# Interface notes: a minibinder for an EthD domain-containing protein

## The starting design

The target was an EthD domain-containing protein from Chloroflexota, and the binder was an 80-residue minibinder. Structures and outcomes on this page were all computed, so real binding could differ from what is described.

Target sequence: MQKLVFVLQLRDDMGREEALRYWREAHGPIACKLPGLKKYVQDHATAALEGDLQFGGVAELWFDSREALESALASPEWRATLADVPNFAVLERSWGALVDEVAVV

Starting binder: DDEESEEFLRLASIIFKAFLRFARAVLERIAEEAGLDEEEVRKLLRELIDEAIDFQWEVVSAFFRRRREEEDEEEEEEEQ

Modelled complex:
């Protein structure tokens, strides 16, 4: 399994609840169309343990292989997913990583 | 190889995000000086973002299409 992770910064000109609802209800179905996507999880940050919330949430995407992930990034579905992000988040203030998921338990 | 594609994705991401940060800052300053209202600024910024997304996707898809073609050519040679 190969995993892609994004930490999303929500738009400042939307209410936080509205942006998270858009992410769940409108963006989620778009992202679910990615070819080779095996699992998609949205982690909505609900409360900071100290200070203010530093991000909106985390998107986690699983693919069977690096090749499947790379094919998804080249797909028109990826273009559509990326094009929808500005409706609730700020691309240049968000960041992502390819990750190696290690299950300790 | 995985290292080459990771370096490409990193570079593409750096350039893409740098462009968006620059474009937003410049547009916001020009709009303030020109007296554009917030709705006009938001619309123009969104158009810039959409164009940048299309360009980024075209570059990324071209990179991985080339790698796939190279793999296909190698397989055809081995089968012959």
């Amino acid at each position: 399994m190969q995993k892609l992770v994004f930490v999303l910064q929500l738009r400042d000109d939307m209410g936080r609840e509205e942006a998270l609802r858009y992410w769940r209800e409108a963006h989620g179905p778009i992202a679910c169309k990615l070819p080779g996507l095996k699992k998609y999880v949205q982690d909505h940050a609900t409360a900071a343990l100290e200070g203010d919330l530093q991000f909106g949430g985390v998107a986690e995407l699983w693919f069977d292989s690096r090749e499947a992930l790379e094919s998804a990034l080249a797909s028109p579905e990826w273009r559509a997913t990326l094009a929808d992000v500005p409706n609730f988040a700020v691309l240049e203030r968000s960041w992502g990583a390819l990750v190696d998921e290690v299950a300790v338990v | 190889d995985d290292e080459e594609s990771e370096e490409f994705l990193r570079l593409a991401s750096i350039i893409f995000k740098a462009f968006l940060r620059f474009a937003r800052a410049v547009l916001e300053r020009i709009a303030e000086e020109a007296g554009l209202d917030e709705e006009e600024v938001r619309k123009l910024l969104r158009e810039l973002i959409d164009e940048a997304i299309d360009f980024q996707w075209e570059v990324v898809s071209a990179f991985f299409r080339r790698r796939r073609e190279e793999e296909d050519e190698e397989e055809e040679e081995e089968e012959q």

Two binder helices lay against the target, running in opposite directions. The first began near the target's Arg66 and Glu70, crossed Leu73 and Leu91 through the binder's Leu9 and Phe16, and ended at Glu92, where the binder's Lys17, Arg21 and Arg24 gathered. The second began near the target's Asp13 and Pro86. From there Arg46, Ile53, Trp57 and Phe64 of the binder led back past Ala83, Leu82 and Ala74 to Glu70. The site was therefore a nonpolar strip with charged residues around it.

Each step below made two swaps in the parent, meaning the best design up to that point.

## Arg66, Glu70 and Glu92

The first step was Ser5Arg/Arg21Glu. Following these swaps, binding to the target was predicted to be greatly reduced, and the parent stayed. Ser5 had hydrogen-bonded to the target's Glu70, while Arg21 had lain along Glu92 and hydrogen-bonded to its backbone. The model gave no reliable placement for the variant, so its new contacts can't be read. A likely problem was Glu21, which would have put a negative charge beside the negative Glu92.

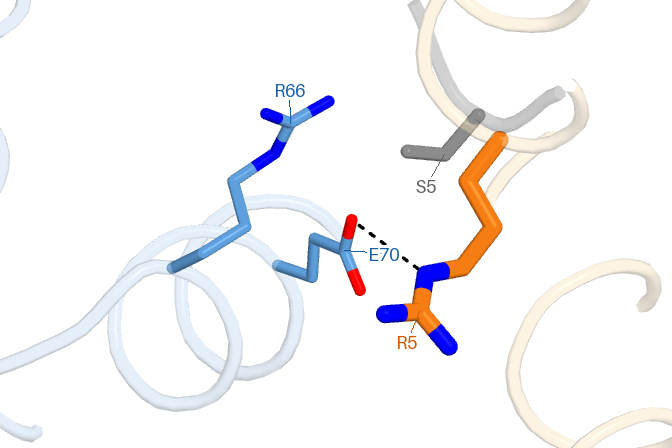
Ser5Arg near target residues Arg66 and Glu70, with the old side chain in gray, the new one in orange and the target's residues in blue. Dashes in these pictures mark polar contacts in a single prediction; only those that persist from model to model count as bonds in the text.

Next came Glu6Asn/Arg67Lys. Applied to this binder, the pair was predicted to yield a tighter binder of the target, and both swaps were carried forward. Glu6 had formed a salt bridge with the target's Arg66 and touched Leu98; Asn6 kept only a hydrogen bond to Arg66. Lys67 preserved Arg67's salt bridge with Glu70, while Ser5 lost its hydrogen bond there. These contacts don't explain the gain, and the two swaps were not separated.

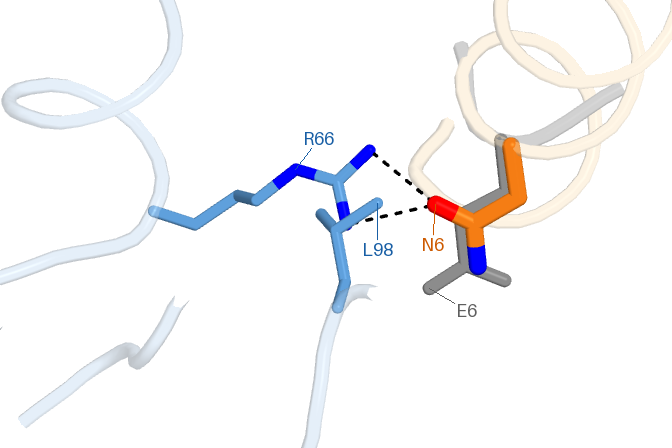
Glu6Asn near target residues Arg66 and Leu98.

## Leu73, Leu91 and the Pro86 rim

The next step tried Leu9Tyr/Phe16Tyr. Relative to the parent, predicted binding deteriorated, and the swaps were dropped. Tyr9 still covered the target's Leu73 and added Glu70, and Tyr16 stayed on Leu91, so contact was not what went missing. Both swaps did place a polar hydroxyl on a side chain facing a nonpolar residue, which may have carried a cost.

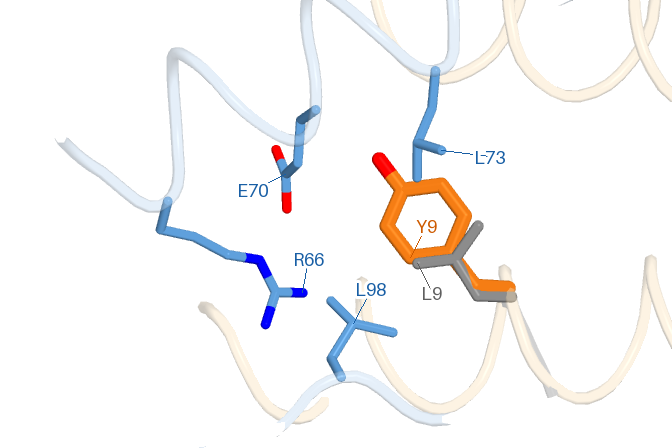
Leu9Tyr near target residues Arg66, Glu70, Leu73 and Leu98.

Arg24Asn/Arg46Thr followed. After these swaps, binding to the target was predicted to be reduced, so the parent stayed. Arg24's salt bridge with the target's Glu92 became a hydrogen bond from Asn24. Arg46 had rested on Pro86 and hydrogen-bonded to Asn87 and to the backbone of Ala83; Thr46 held no lasting contact. The binder's Asp50 gained a salt bridge with Arg79, but this apparently didn't compensate. The shorter, uncharged side chains probably reached too little of the rim.

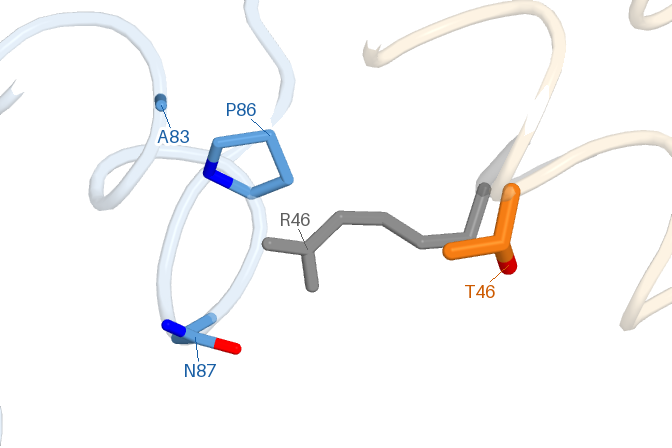
Arg46Thr near target residues Ala83, Pro86 and Asn87.

The next pair was Arg42Trp/Ile53Trp. In this binder it was predicted to yield a much looser binder of the target, and it was not kept. Arg42 had only grazed the target's Arg11 and Asp13, whereas Trp42 lay against Arg11 and Pro86. Ile53 had sat among Leu82, Ala83 and Leu91; Trp53 kept the first two, gained Arg79 and lost Leu91. Tryptophan was possibly too bulky for the space Ile53 had filled, though the pair leaves this unproven.

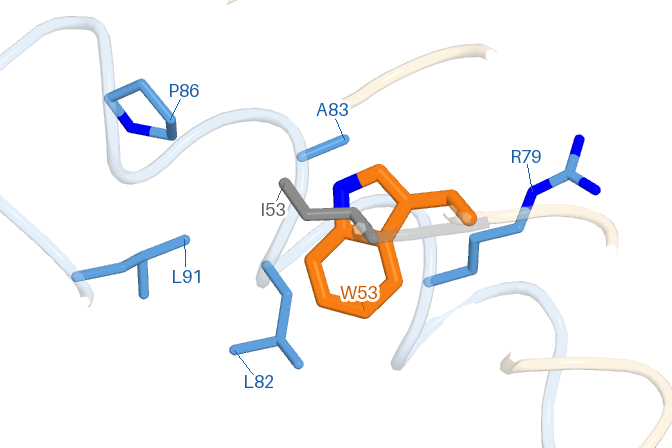
Ile53Trp near target residues Arg79, Leu82, Ala83, Pro86 and Leu91.

## Glu92 and the Ala74 to Arg79 stretch

Ser5Ile/Arg21Lys was tried next. Relative to the parent, binding was predicted to be worse, and neither swap was retained. Ile5 settled against the target's Glu70, which Ser5 had only brushed. Lys21 kept its positive charge near Glu92 but lost Arg21's hydrogen bond to the backbone there. Elsewhere, the binder's Lys67 lost its salt bridge with Glu70. An oily side chain beside a charged glutamate was probably a poor match, and the lost polar contacts may have added to the cost.

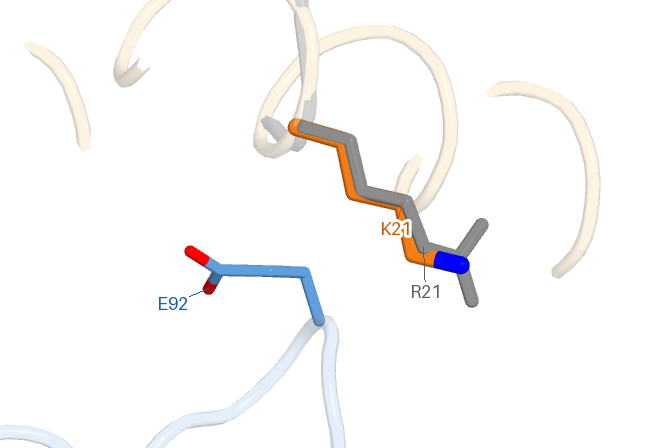
Arg21Lys near target residue Glu92.

The following step was Ser5Gln/Trp57Tyr. With these swaps, binding to the target was predicted to be essentially unaltered, and the parent was kept. Gln5 lay against the target's Glu70. Trp57 had covered Ala74, Ser75, Pro76 and Arg79 and hydrogen-bonded to the backbone of Ser75; Tyr57 kept all but Ala74 and that hydrogen bond. A second aromatic ring seems to have preserved enough of the surface.

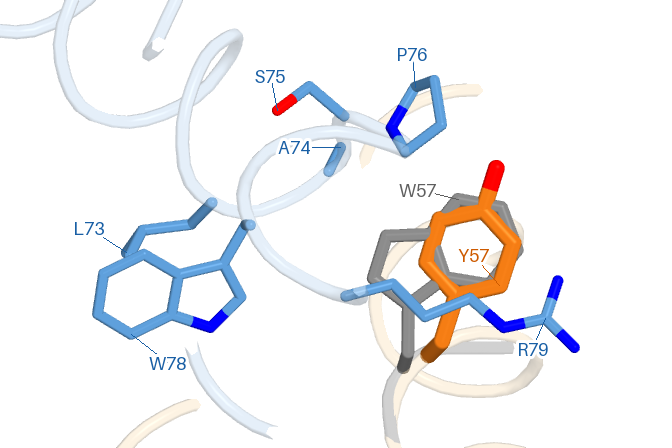
Trp57Tyr near target residues Leu73, Ala74, Ser75, Pro76, Trp78 and Arg79.

Phe16Glu/Trp57Val came next. Applied to the parent, it was predicted to yield a looser binder of the target and was set aside. Phe16 had covered the target's Leu91, which Glu16 only grazed. Val57 touched Arg79 alone, giving up Ala74, Ser75 and Pro76. The likely cost was nonpolar cover, lost to a charge at one position and to a smaller side chain at the other.

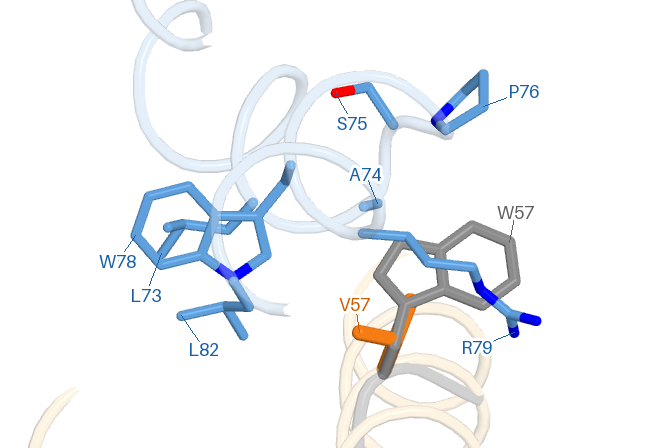
Trp57Val near target residues Leu73, Ala74, Ser75, Pro76, Trp78, Arg79 and Leu82.

Then came Arg21Tyr/Val60Trp. Relative to the parent, binding was predicted to be far worse, and the parent stayed. Tyr21 still touched the target's Glu92, hydrogen-bonded to its backbone and added Arg93. Trp60 lay on Leu73 and Trp78, where Val60 had made only slight contact with Leu73. The modelled contacts grew, so they don't explain the large loss.

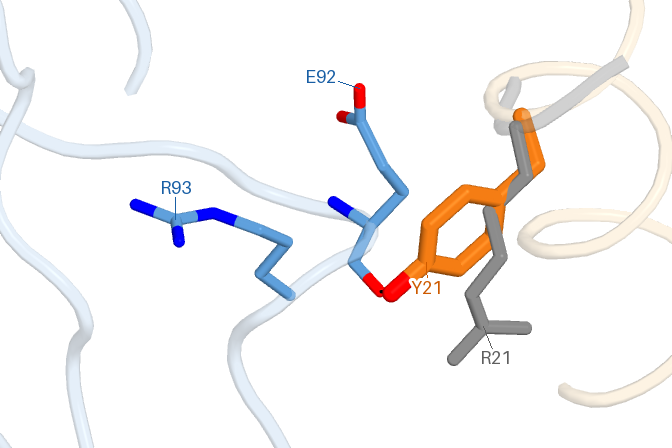
Arg21Tyr near target residues Glu92 and Arg93.

The next pair was Trp57Val/Phe64Glu. Following these swaps, binding to the target was predicted to be reduced, and they were not carried forward. Val57 kept Ala74 and Arg79 but lost Ser75 and Pro76. Phe64 had covered the target's Glu70 and Leu73; Glu64 hydrogen-bonded to Ser71 instead. Exchanging aromatic cover for a small side chain and a charged one probably weakened the nonpolar strip.

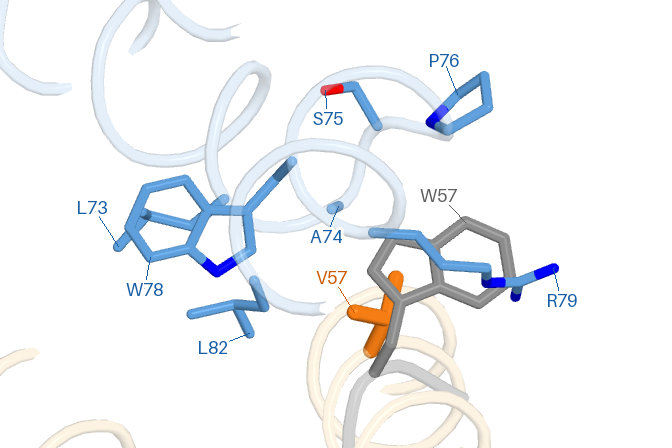
Trp57Val near target residues Leu73, Ala74, Ser75, Pro76, Trp78, Arg79 and Leu82.

## Leu91 to Ala83

Phe16Glu returned in the next step, as Phe16Glu/Val60Leu. In this setting it was predicted to yield a looser binder of the target, and the parent held. Glu16 again only skimmed the target's Leu91. Leu60 touched Leu73 and Trp78 lightly, little more than Val60 had done. The plainest reading is that a charged side chain suited Leu91 poorly.

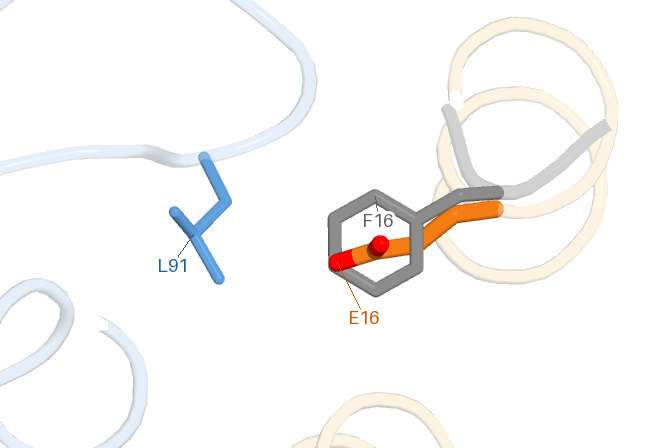
Phe16Glu near target residue Leu91.

Lys17Met/Arg46Gln was next. Relative to the parent, predicted binding deteriorated sharply, and the swaps were rejected. Lys17 had touched the target's Glu92 and hydrogen-bonded to the backbone of Ser94; Met17 lay on Leu91 and Glu92 without that bond. Gln46 only skimmed Pro86, losing Arg46's hydrogen bonds to Asn87 and the backbone of Ala83. Losing two positive charges and their polar contacts probably hurt, but the shares can't be divided.

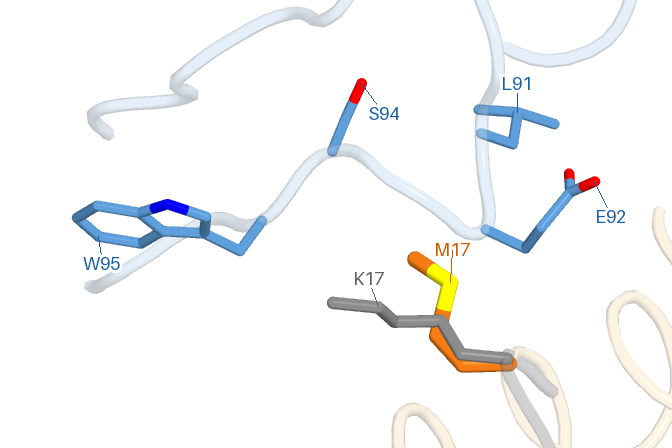
Lys17Met near target residues Leu91, Glu92, Ser94 and Trp95.

The step after that was Arg46Ser/Ile53Pro. After these swaps, binding to the target was predicted to be greatly reduced, and the parent remained. No dependable placement was obtained, so the fate of the contacts with Ala83, Pro86 and Leu91 is unknown. Proline tends to disrupt a helix, and position 53 lay within one, which is a probable cause.

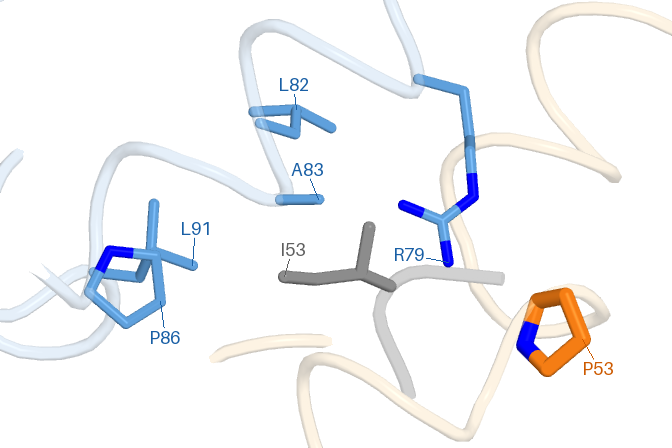
Ile53Pro, laid onto the earlier design's pose, near target residues Arg79, Leu82, Ala83, Pro86 and Leu91.

## Leu73, Ala74 and Leu82

Asp50Gln/Phe64Arg followed. Applied to the parent, it was predicted to yield a much looser binder of the target, and it was discarded. Gln50 skimmed the target's Ala83 just as Asp50 had. Arg64 gained a salt bridge with Glu67 and a hydrogen bond to Ser71 but left Leu73. The new polar contacts apparently did not repay the lost aromatic cover.

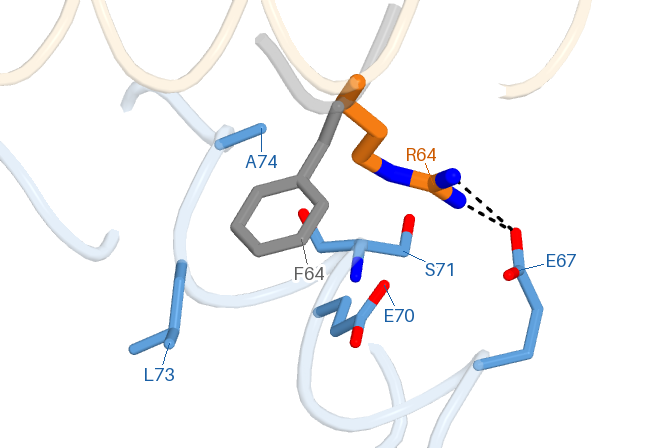
Phe64Arg near target residues Glu67, Glu70, Ser71, Leu73 and Ala74.

The next swaps were Gln56Tyr/Ser61Ala. Relative to the parent, binding was predicted to improve, and both were carried forward. Tyr56 lay firmly on the target's Leu82, which Gln56 had only brushed, while Ala61 kept Ser61's contact with Ala74. Nearby, the binder's Trp57 gained Trp78 and a hydrogen bond to the backbone of Leu73, and Arg65 gained one to the backbone of Ala74. Tyr56's added nonpolar cover may have helped, but the pair was never split.

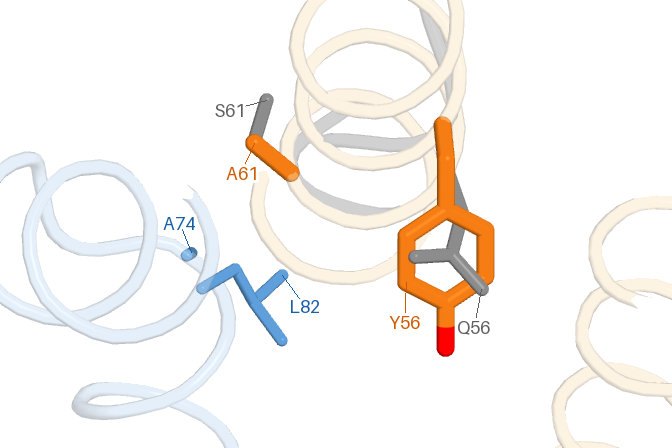
Ser61Ala and Gln56Tyr near target residues Ala74 and Leu82.

Asp2Asn/Trp57His was tried on this new parent. With these swaps, binding to the target was predicted to be unchanged, so the parent stayed. Asn2 kept its place on the target's Arg66 and removed a negative charge from near Glu70. His57 kept Trp57's hydrogen bonds to the backbones of Leu73 and Ser75 and its contacts with Trp78 and Arg79, but lost Ala74. Another aromatic ring probably retained most of what mattered there.

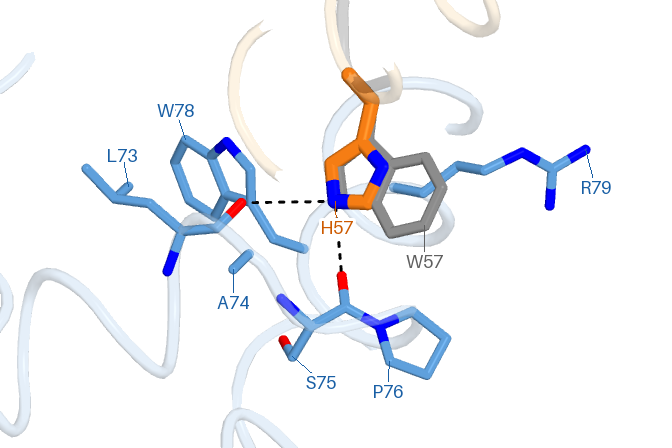
Trp57His near target residues Leu73, Ala74, Ser75, Pro76, Trp78 and Arg79.

The last step was Leu48Ala/Arg68Ala. Relative to the parent, predicted binding persisted unchanged, and neither swap was adopted. Leu48 had no lasting contact with the target to lose. Arg68 did lose a salt bridge with Glu67, which suggests that this bridge contributed little.

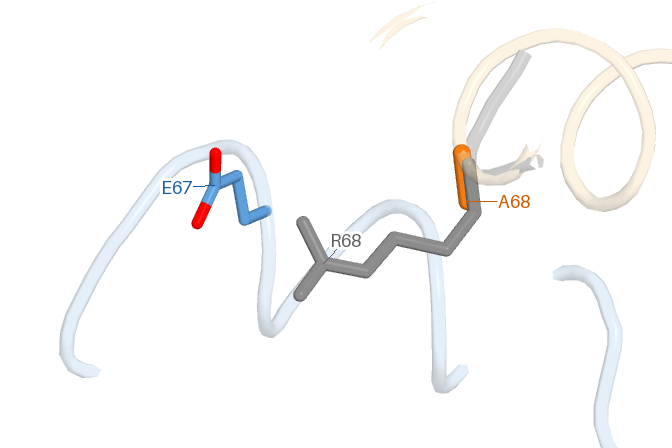
Arg68Ala near target residue Glu67.

## The final design

The overall best was the design carrying Glu6Asn, Arg67Lys, Gln56Tyr and Ser61Ala, predicted to bind better than the start.

Final binder: DDEESNEFLRLASIIFKAFLRFARAVLERIAEEAGLDEEEVRKLLRELIDEAIDFYWEVVAAFFRRKREEEDEEEEEEEQ

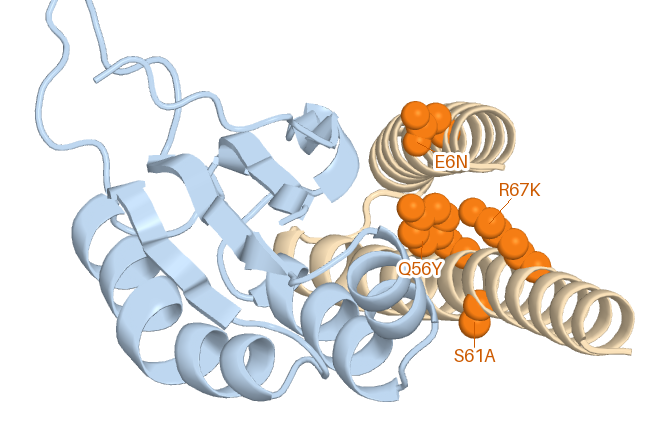
The whole final complex, with the target in pale blue, the binder in pale orange and the side chains that differ from the start as orange spheres.

## What this target wants from a binder

The predictions favored a nonpolar strip on the binder facing Leu73, Ala74, Leu82, Ala83 and Leu91 of the target. Phe16 and Phe64 looked best left as phenylalanine: every pair that altered either was predicted to be worse, including those that introduced charge. Ile53 appeared to need a medium-sized nonpolar side chain, since the pairs bringing in tryptophan or proline both fell far behind. Position 57 seemed to want an aromatic ring. Tyrosine and histidine were tolerated in their pairs, while both pairs with valine lost ground. Tyrosine at 56, over Leu82, came with a gain shared with Ser61Ala.

Around that strip, the predictions favored long, positively charged side chains. Arg46 reached Pro86, Asn87 and the backbone of Ala83, and no pair that replaced it held its ground. Arg21, Lys17 and Arg24 served the Glu92 end, and every pair that changed one of them also lost. At the Glu70 end, lysine at 67 was acceptable within an improved pair, while Arg68 seemed dispensable.

The choices to avoid were a negative charge near Glu92, charge over Leu91 or Leu73, proline within the second helix, and tryptophan at 53 or 60. Because swaps were always tested in pairs, each of these lessons is a leaning and not an isolated effect. Added contacts alone were also a poor guide, as Arg21Tyr/Val60Trp showed.